Researcher: The target is an IS116/IS110/IS902 family transposase from Pseudomonadota.

Target sequence: MIKSIVTDLAPELMARNAIGLNSAAQLLLTAGDNPERLKSEASFAALCGVSPVPASSGKTTRHRLNRGGDRAANSAIHIIAIGRLRLDPRTQEYVARRVAQGHSKLEAIRCLKRYIAREVFGIIVRRHKQINQAQIAA

Starting binder: ESFLEKQLKKFSKKDLKEFIKELKENPELKKYYESLVYMAKNDPSSGLTLDEAFMVVFIYFLEEKENQ

Folding the sequences together gives this model.
């Protein structure tokens, strides 16, 4: 069951820049184990440990890990982010622009991880809708 | 100049020194690093390099330090 779900969704995830097999598999396993967290982008971001915390809450950084996060999912998102920093000119330009605007490199990477989680969520949710619609039409 | 060398220039040498010390002294952090090193060495399909494994764990350490 889990292997078949990973086989069906892994190619779509791996088509995205710097998402390798291990990262895709982990994100799909985390999603399969936490179906209730797929109800919203915000819930999925929190599951991946990349949701922002308001900057005004005690002058901590804008970007800290949520307590309810899955460490393995967080690691997968982080691996993708660092891979994009090495390989993807658009990611390199984004981070350079954030640093030129006065943001720290660490903060820019946190924002990048949130973007990646949103991207992954969209793919997983879209594929689930397609599968359900195909089953109804049969 | 390696990817790791380029990226480390943007971070403080003090933070890097602290990370290396914590990596030796914290079994949980060390285990995390070793798991990524194992992936980089043994799974070419991952696309993960040793430089990237180091960066992932270093950034994780900095994020955890900020949240204390």

Modeller: Every structure and change in binding here is a computational prediction, not an observation.

Researcher: Would Leu36Met, Leu62Phe and Glu64Arg together be a step backward for the binder?

Modeller: Yes, predicted binding worsens sharply, with no reliable placement on the target. Leu36, in helix 3, originally grazes the target's Ser75 and Ile79. In helix 4, Leu62 rests on target Leu106, while Glu64 has no steady partner. No swap can be singled out, and the starting sequence remains the working design.

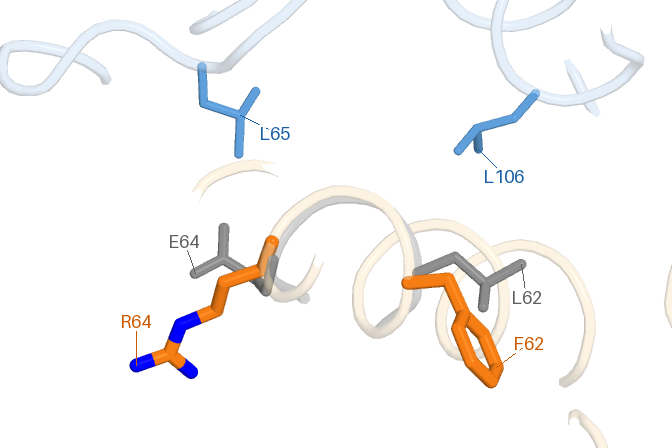
Glu64Arg and Leu62Phe overlaid on the earlier pose near target Leu65 and Leu106, with old side chains gray, new ones orange and target residues blue. Only one of the repeated predictions is pictured each time, with dashes for its possible hydrogen bonds; some don't hold up in repeat predictions, and the text doesn't count them.

Researcher: Is the Phe11Trp, Val56Gln, Tyr60Gln variant going to bind worse?

Modeller: Yes, far worse by prediction, with no dependable pose. Phe11, in a loop, normally lies against the target's Lys105. In helix 4, Val56 nestles among target His78, Ile79 and Ile82, and Tyr60 brushes Arg71 and His78. Polar glutamine may suit that largely greasy patch poorly, though the swaps aren't separated.

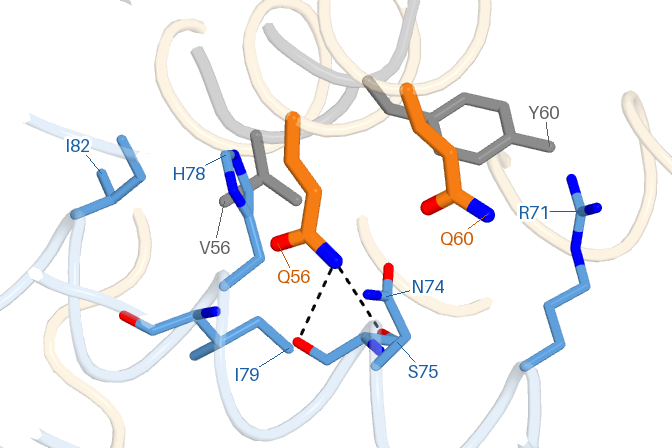
Val56Gln and Tyr60Gln near target Arg71, His78, Ile79 and Ile82.

Researcher: Is complex formation favoured or disfavoured by Phe3Tyr?

Modeller: Strongly disfavoured in the prediction, which settles on no clear complex. Phe3, in helix 1, sits against the target's Ile82, Leu85 and Arg86. Tyrosine adds only a hydroxyl, so I infer that this spot lacks room or a partner for it.

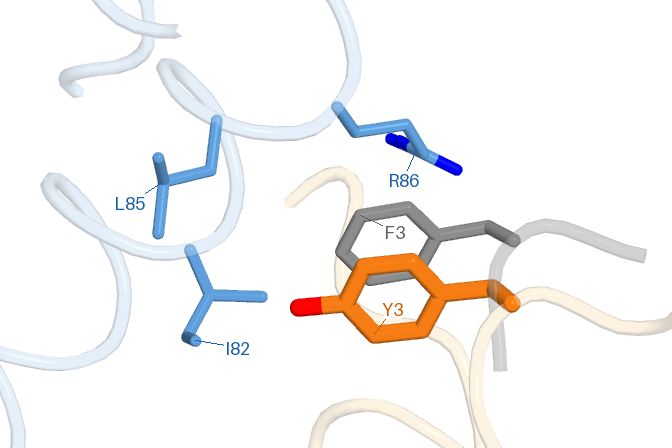
Phe3Tyr beside target Ile82, Leu85 and Arg86.

Researcher: Does binding survive Glu66Gln intact?

Modeller: Yes, and it is predicted to improve. This helix 4 residue trades a salt bridge with the target's Arg110 for a hydrogen bond. Neighbouring Asn67 gains its own hydrogen bond to Arg110 and touches target Val53, which may outweigh the lost charge pair. This becomes the working design.

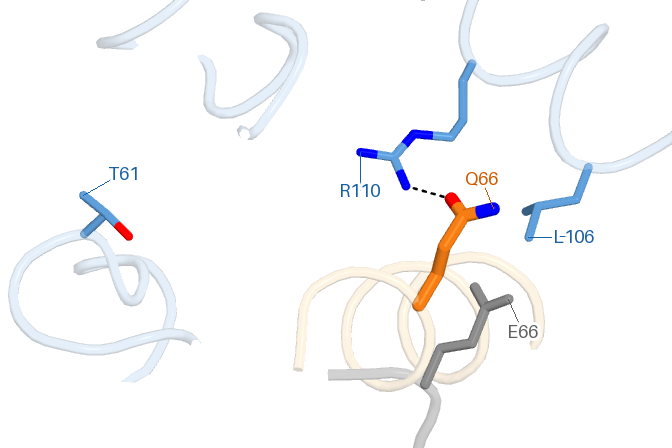
Glu66Gln near target Thr61, Leu106 and Arg110.

Researcher: Judge the Ile59Trp variant: does binding drop?

Modeller: Yes, predicted binding drops steeply, leaving no trustworthy pose. Ile59, in helix 4, fits against the target's His78, Leu106 and Ile109. Tryptophan's double ring is probably too bulky for that space.

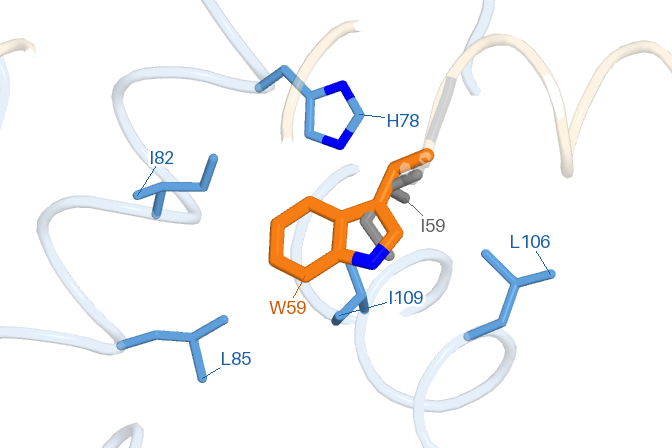
Ile59Trp among target His78, Leu106 and Ile109.

Researcher: Would Leu62His be a step backward?

Modeller: Yes, a big one in the model, which cannot place the binder with confidence. Leu62 makes a hydrophobic contact with the target's Leu106, and a flat, polar ring is likely a poor substitute.

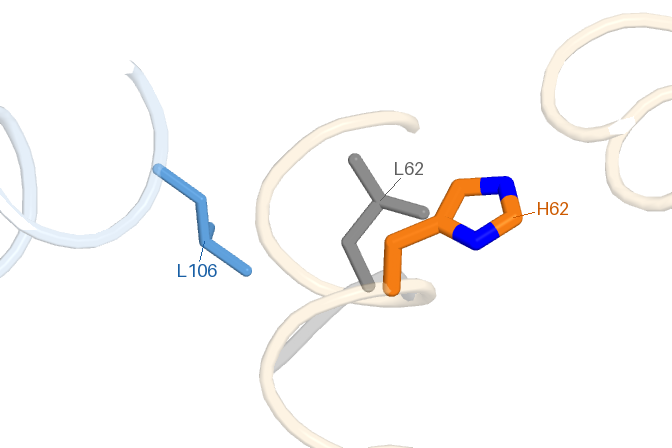
Leu62His overlaid on the earlier pose beside target Leu106.

Researcher: Is the Met55Lys variant going to bind worse?

Modeller: Yes, it is expected to bind much worse, and its position is uncertain. Met55, in helix 4, only skims the target's His78 and Ile82, so lost contacts explain little. A charge there may disturb the hydrophobic patch or the binder's own fold.

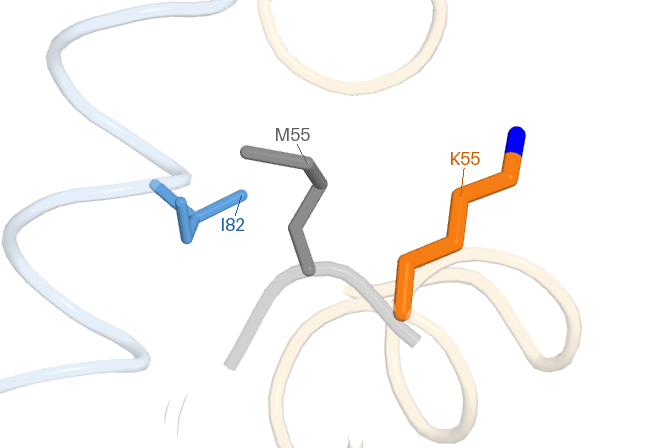
Met55Lys beside target Ile82.

Researcher: Does Glu52Arg favour or disfavour the complex?

Modeller: It heavily disfavours the modelled complex, and no convincing arrangement emerges. Glu52, in helix 4, leans on the target's Ile82 and Arg86, forming a salt bridge with the latter. Reversing its charge presumably turns attraction into repulsion.

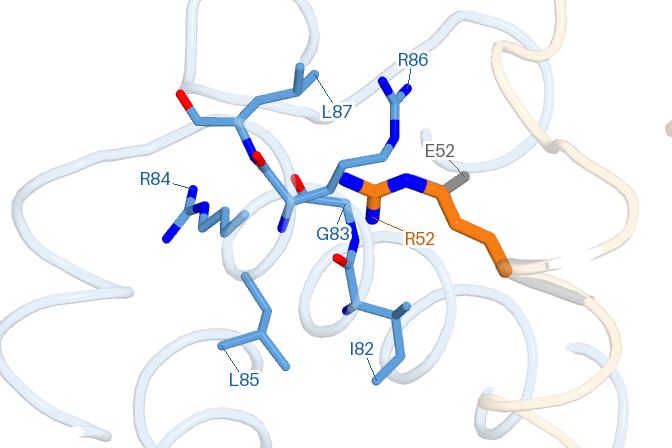
Glu52Arg overlaid on the earlier pose near target Ile82, Leu85 and Arg86.

Researcher: Does binding survive Leu36Met alone?

Modeller: No, predicted binding weakens greatly, without a settled pose. Leu36's light touch on the target's Ser75 and Ile79 hardly explains that; its branched shape may support the binder's core. This swap could have been enough to undo the earlier variant containing it.

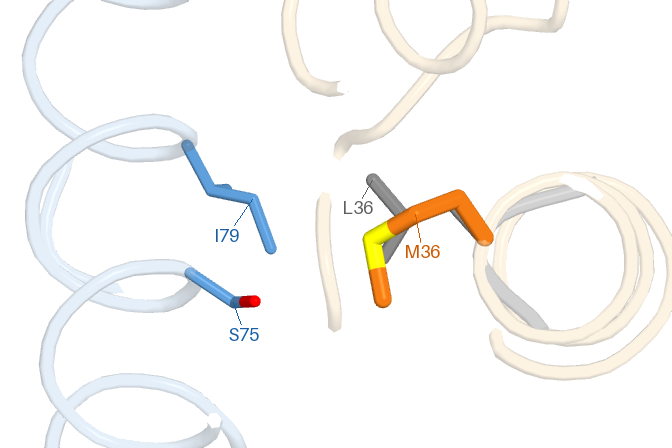
Leu36Met near target Ser75 and Ile79.

Researcher: Judge Glu63Leu: does binding drop?

Modeller: Yes, computed binding plunges, and the docking becomes unreliable. Glu63, in helix 4, forms salt bridges with the target's Arg110 and Lys113. Leucine can make neither, probably leaving those charges poorly compensated.

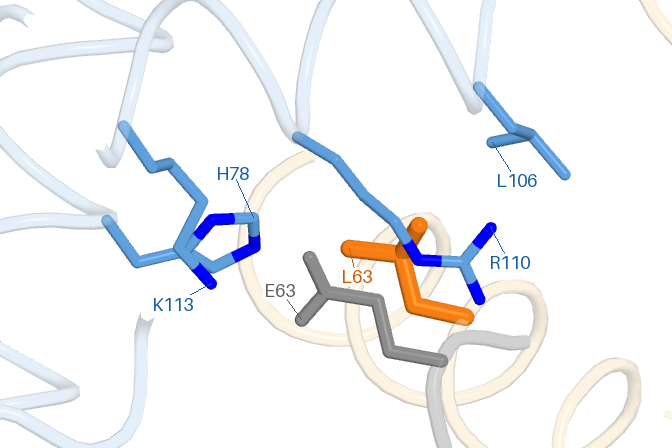
Glu63Leu near target Leu106, Arg110 and Lys113.

Researcher: Would Lys10His be a step backward?

Modeller: No, a predicted step forward. Both side chains lie against the target's Lys105 from helix 1, while the binder's Asn67 loses its contact with target Val53. The contacts don't explain the gain, but mostly neutral histidine may relieve repulsion between the lysines. The working design now carries His10 and Gln66.

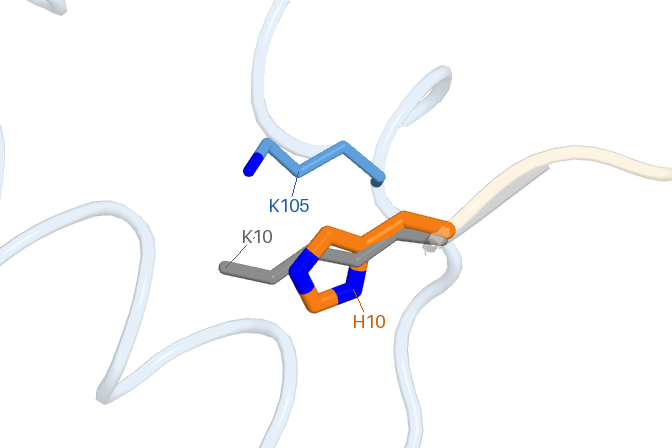
Lys10His beside target Lys105.

Researcher: Is the Gln7Glu, Phe11Tyr, Gln66Glu variant going to bind worse?

Modeller: No, better, according to the prediction. In helix 1, Glu7 keeps glutamine's contact with the target's Leu85 and turns its hydrogen bond to Lys105 into a salt bridge. Tyr11 stays against Lys105 but gives up target Leu106. Gln66 has only a faint hold on target Leu106 and Arg110 by now, and restoring glutamate recovers the Arg110 salt bridge.

Elsewhere, His10 gains a hydrogen bond to Lys105 and Glu63 settles against Leu106. Tyr32, Ile59 and Glu63 lose packing with target Arg71, Ile109 and Arg110, respectively. Better charge pairing is a plausible cause, but no single swap earns the credit. All three enter the working design.

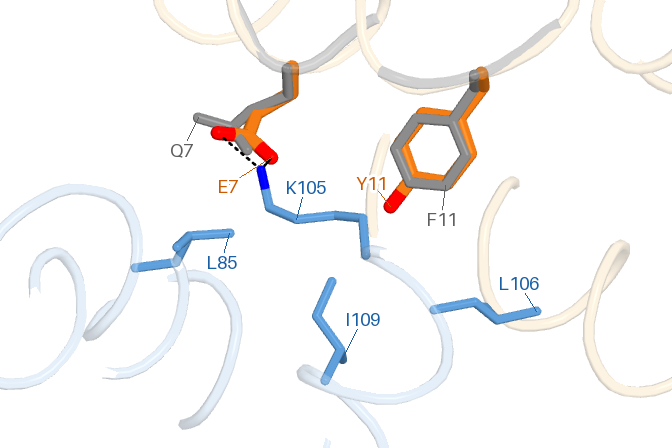
Phe11Tyr and Gln7Glu near target Leu85, Lys105 and Leu106.

Researcher: Is complex formation favoured or disfavoured by Glu7Leu, Leu48Val and Glu64Asn?

Modeller: Strongly disfavoured, with no credible pose predicted. Glu7 pairs with the target's Lys105, Glu64 now pairs with target Arg62, and Leu48 reaches from a loop to target Ile79. Removing both charges and shortening the leucine could each contribute.

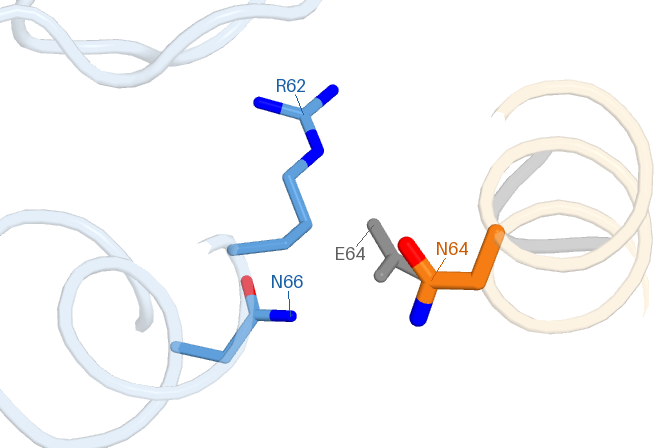
Glu64Asn overlaid on the earlier pose near target Arg62 and Asn66.

Researcher: Does binding survive Glu52Ser intact?

Modeller: Yes, essentially intact in the model. Serine loses the salt bridge and scarcely reaches the target's Ile82 and Arg86. However, the backbone of the binder's Gly47 gains a hydrogen bond to Arg86, perhaps compensating. The working design keeps Glu52.

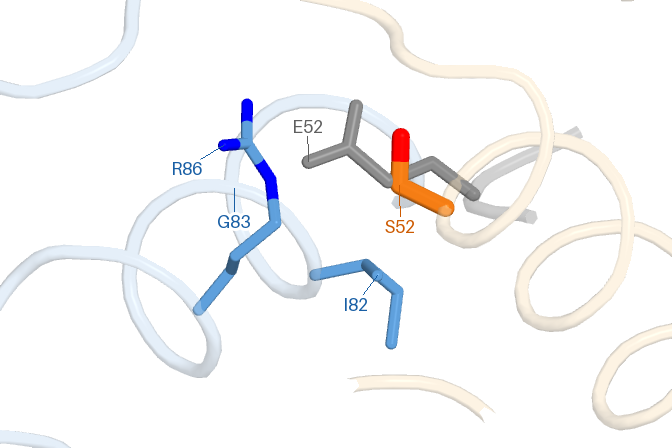
Glu52Ser near target Ile82, Gly83 and Arg86.

Researcher: Judge the Gly47Ile, Glu63Arg, Glu64Val variant: does binding drop?

Modeller: Yes, predicted binding falls a long way, and the binder shifts. Loop residue Gly47 sits lightly by the target's Arg86, whereas isoleucine meets target Ala18 and Gly20. Arg63 puts a positive charge near target Lys113 in place of a salt bridge, and Val64 loses the bridge to target Arg62. Glu7 and Leu48 also come away from target Leu85 and Ile79. Spoiled charge pairing probably matters, though the effects are entangled.

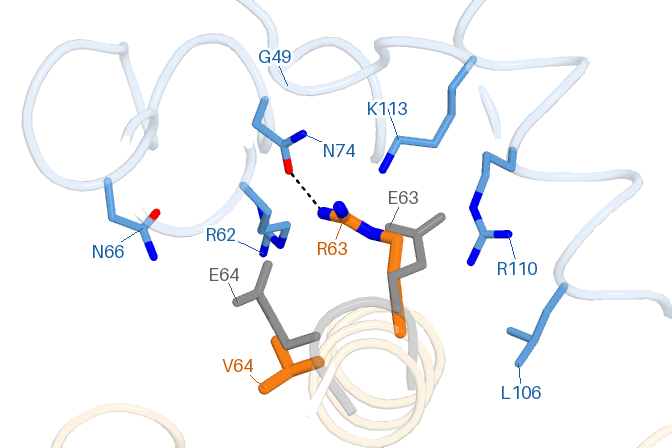
Glu63Arg and Glu64Val near target Arg62, Arg110 and Lys113.

Researcher: Would Leu16Ile be a step backward?

Modeller: No, the prediction is more like standing still. Neither side chain at this helix 2 position holds a steady target contact. Ile59 regains the target's Ile109 and Glu63 its salt bridge to target Arg110, without a clear benefit. Leu16 stays.

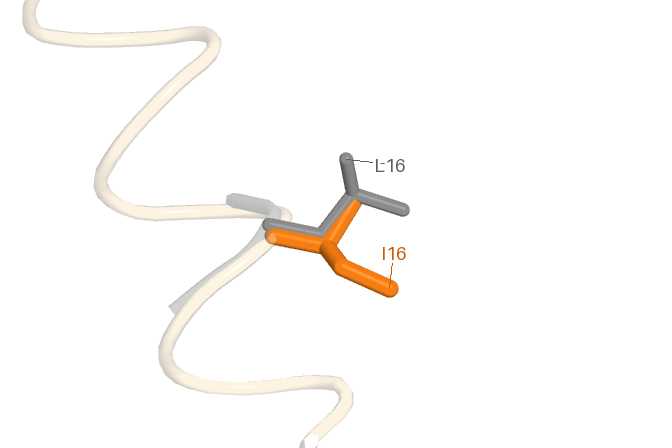
Leu16Ile, with no target residue close enough to be drawn.

Researcher: Is the Glu52Gln variant going to bind worse?

Modeller: Yes, its predicted binding is worse. Glutamine still lies against the target's Ile82 and Arg86, but a hydrogen bond replaces the salt bridge, and Ile59 regaining target Ile109 doesn't make up for it. Since serine is tolerated, charge cannot be the whole story. Perhaps glutamine gives up the charge without leaving room for the compensating Gly47 bond.

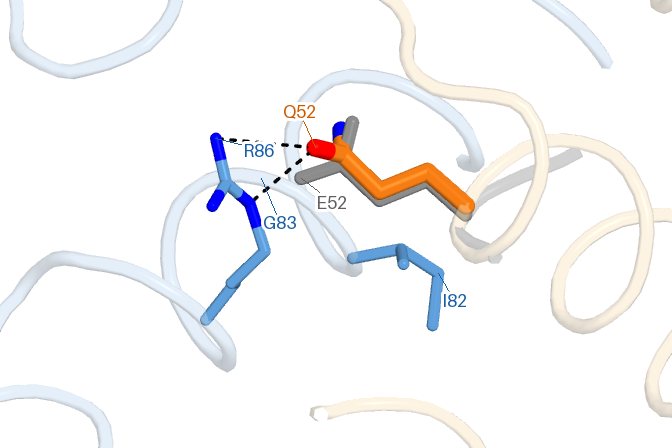
Glu52Gln near target Ile82, Gly83 and Arg86.

Researcher: Which design comes out best overall?

Modeller: The one carrying Gln7Glu, Lys10His and Phe11Tyr, with position 66 back to glutamate. It has a confidently modelled interface and is predicted to bind far better than the start.

Final binder: ESFLEKELKHYSKKDLKEFIKELKENPELKKYYESLVYMAKNDPSSGLTLDEAFMVVFIYFLEEKENQ

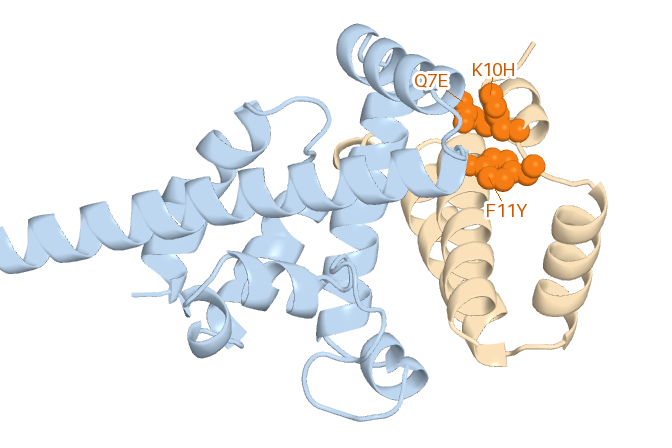
The whole final complex, with the target pale blue, the binder pale orange and side chains that differ from the start as orange spheres.

Researcher: What does this target want from a binder?

Modeller: The predictions favour a snug hydrophobic centre. The binder's Phe3, Leu48, Val56, Ile59 and Leu62 cover the target's His78, Ile79, Ile82, Leu85 and Leu106. Tyr32 and Asp43 add hydrogen bonds to target Ser75 and Asn22, though neither is varied.

Around that centre, they favour acidic or neutral polar partners for the target's positive charges. Glu7, His10 and Tyr11 gather around Lys105, while Glu52 meets Arg86, Glu63 meets Lys113, Glu64 meets Arg62 and Glu66 meets Arg110. Not every salt bridge is essential, since serine serves at 52 and glutamine helps at 66 in the starting design.

The predictions argue against extra bulk or polarity in the centre, positive charges facing the target's arginines and lysines, and losing the acid at 63. They also favour keeping Leu36 and Met55, however little of the target those two touch.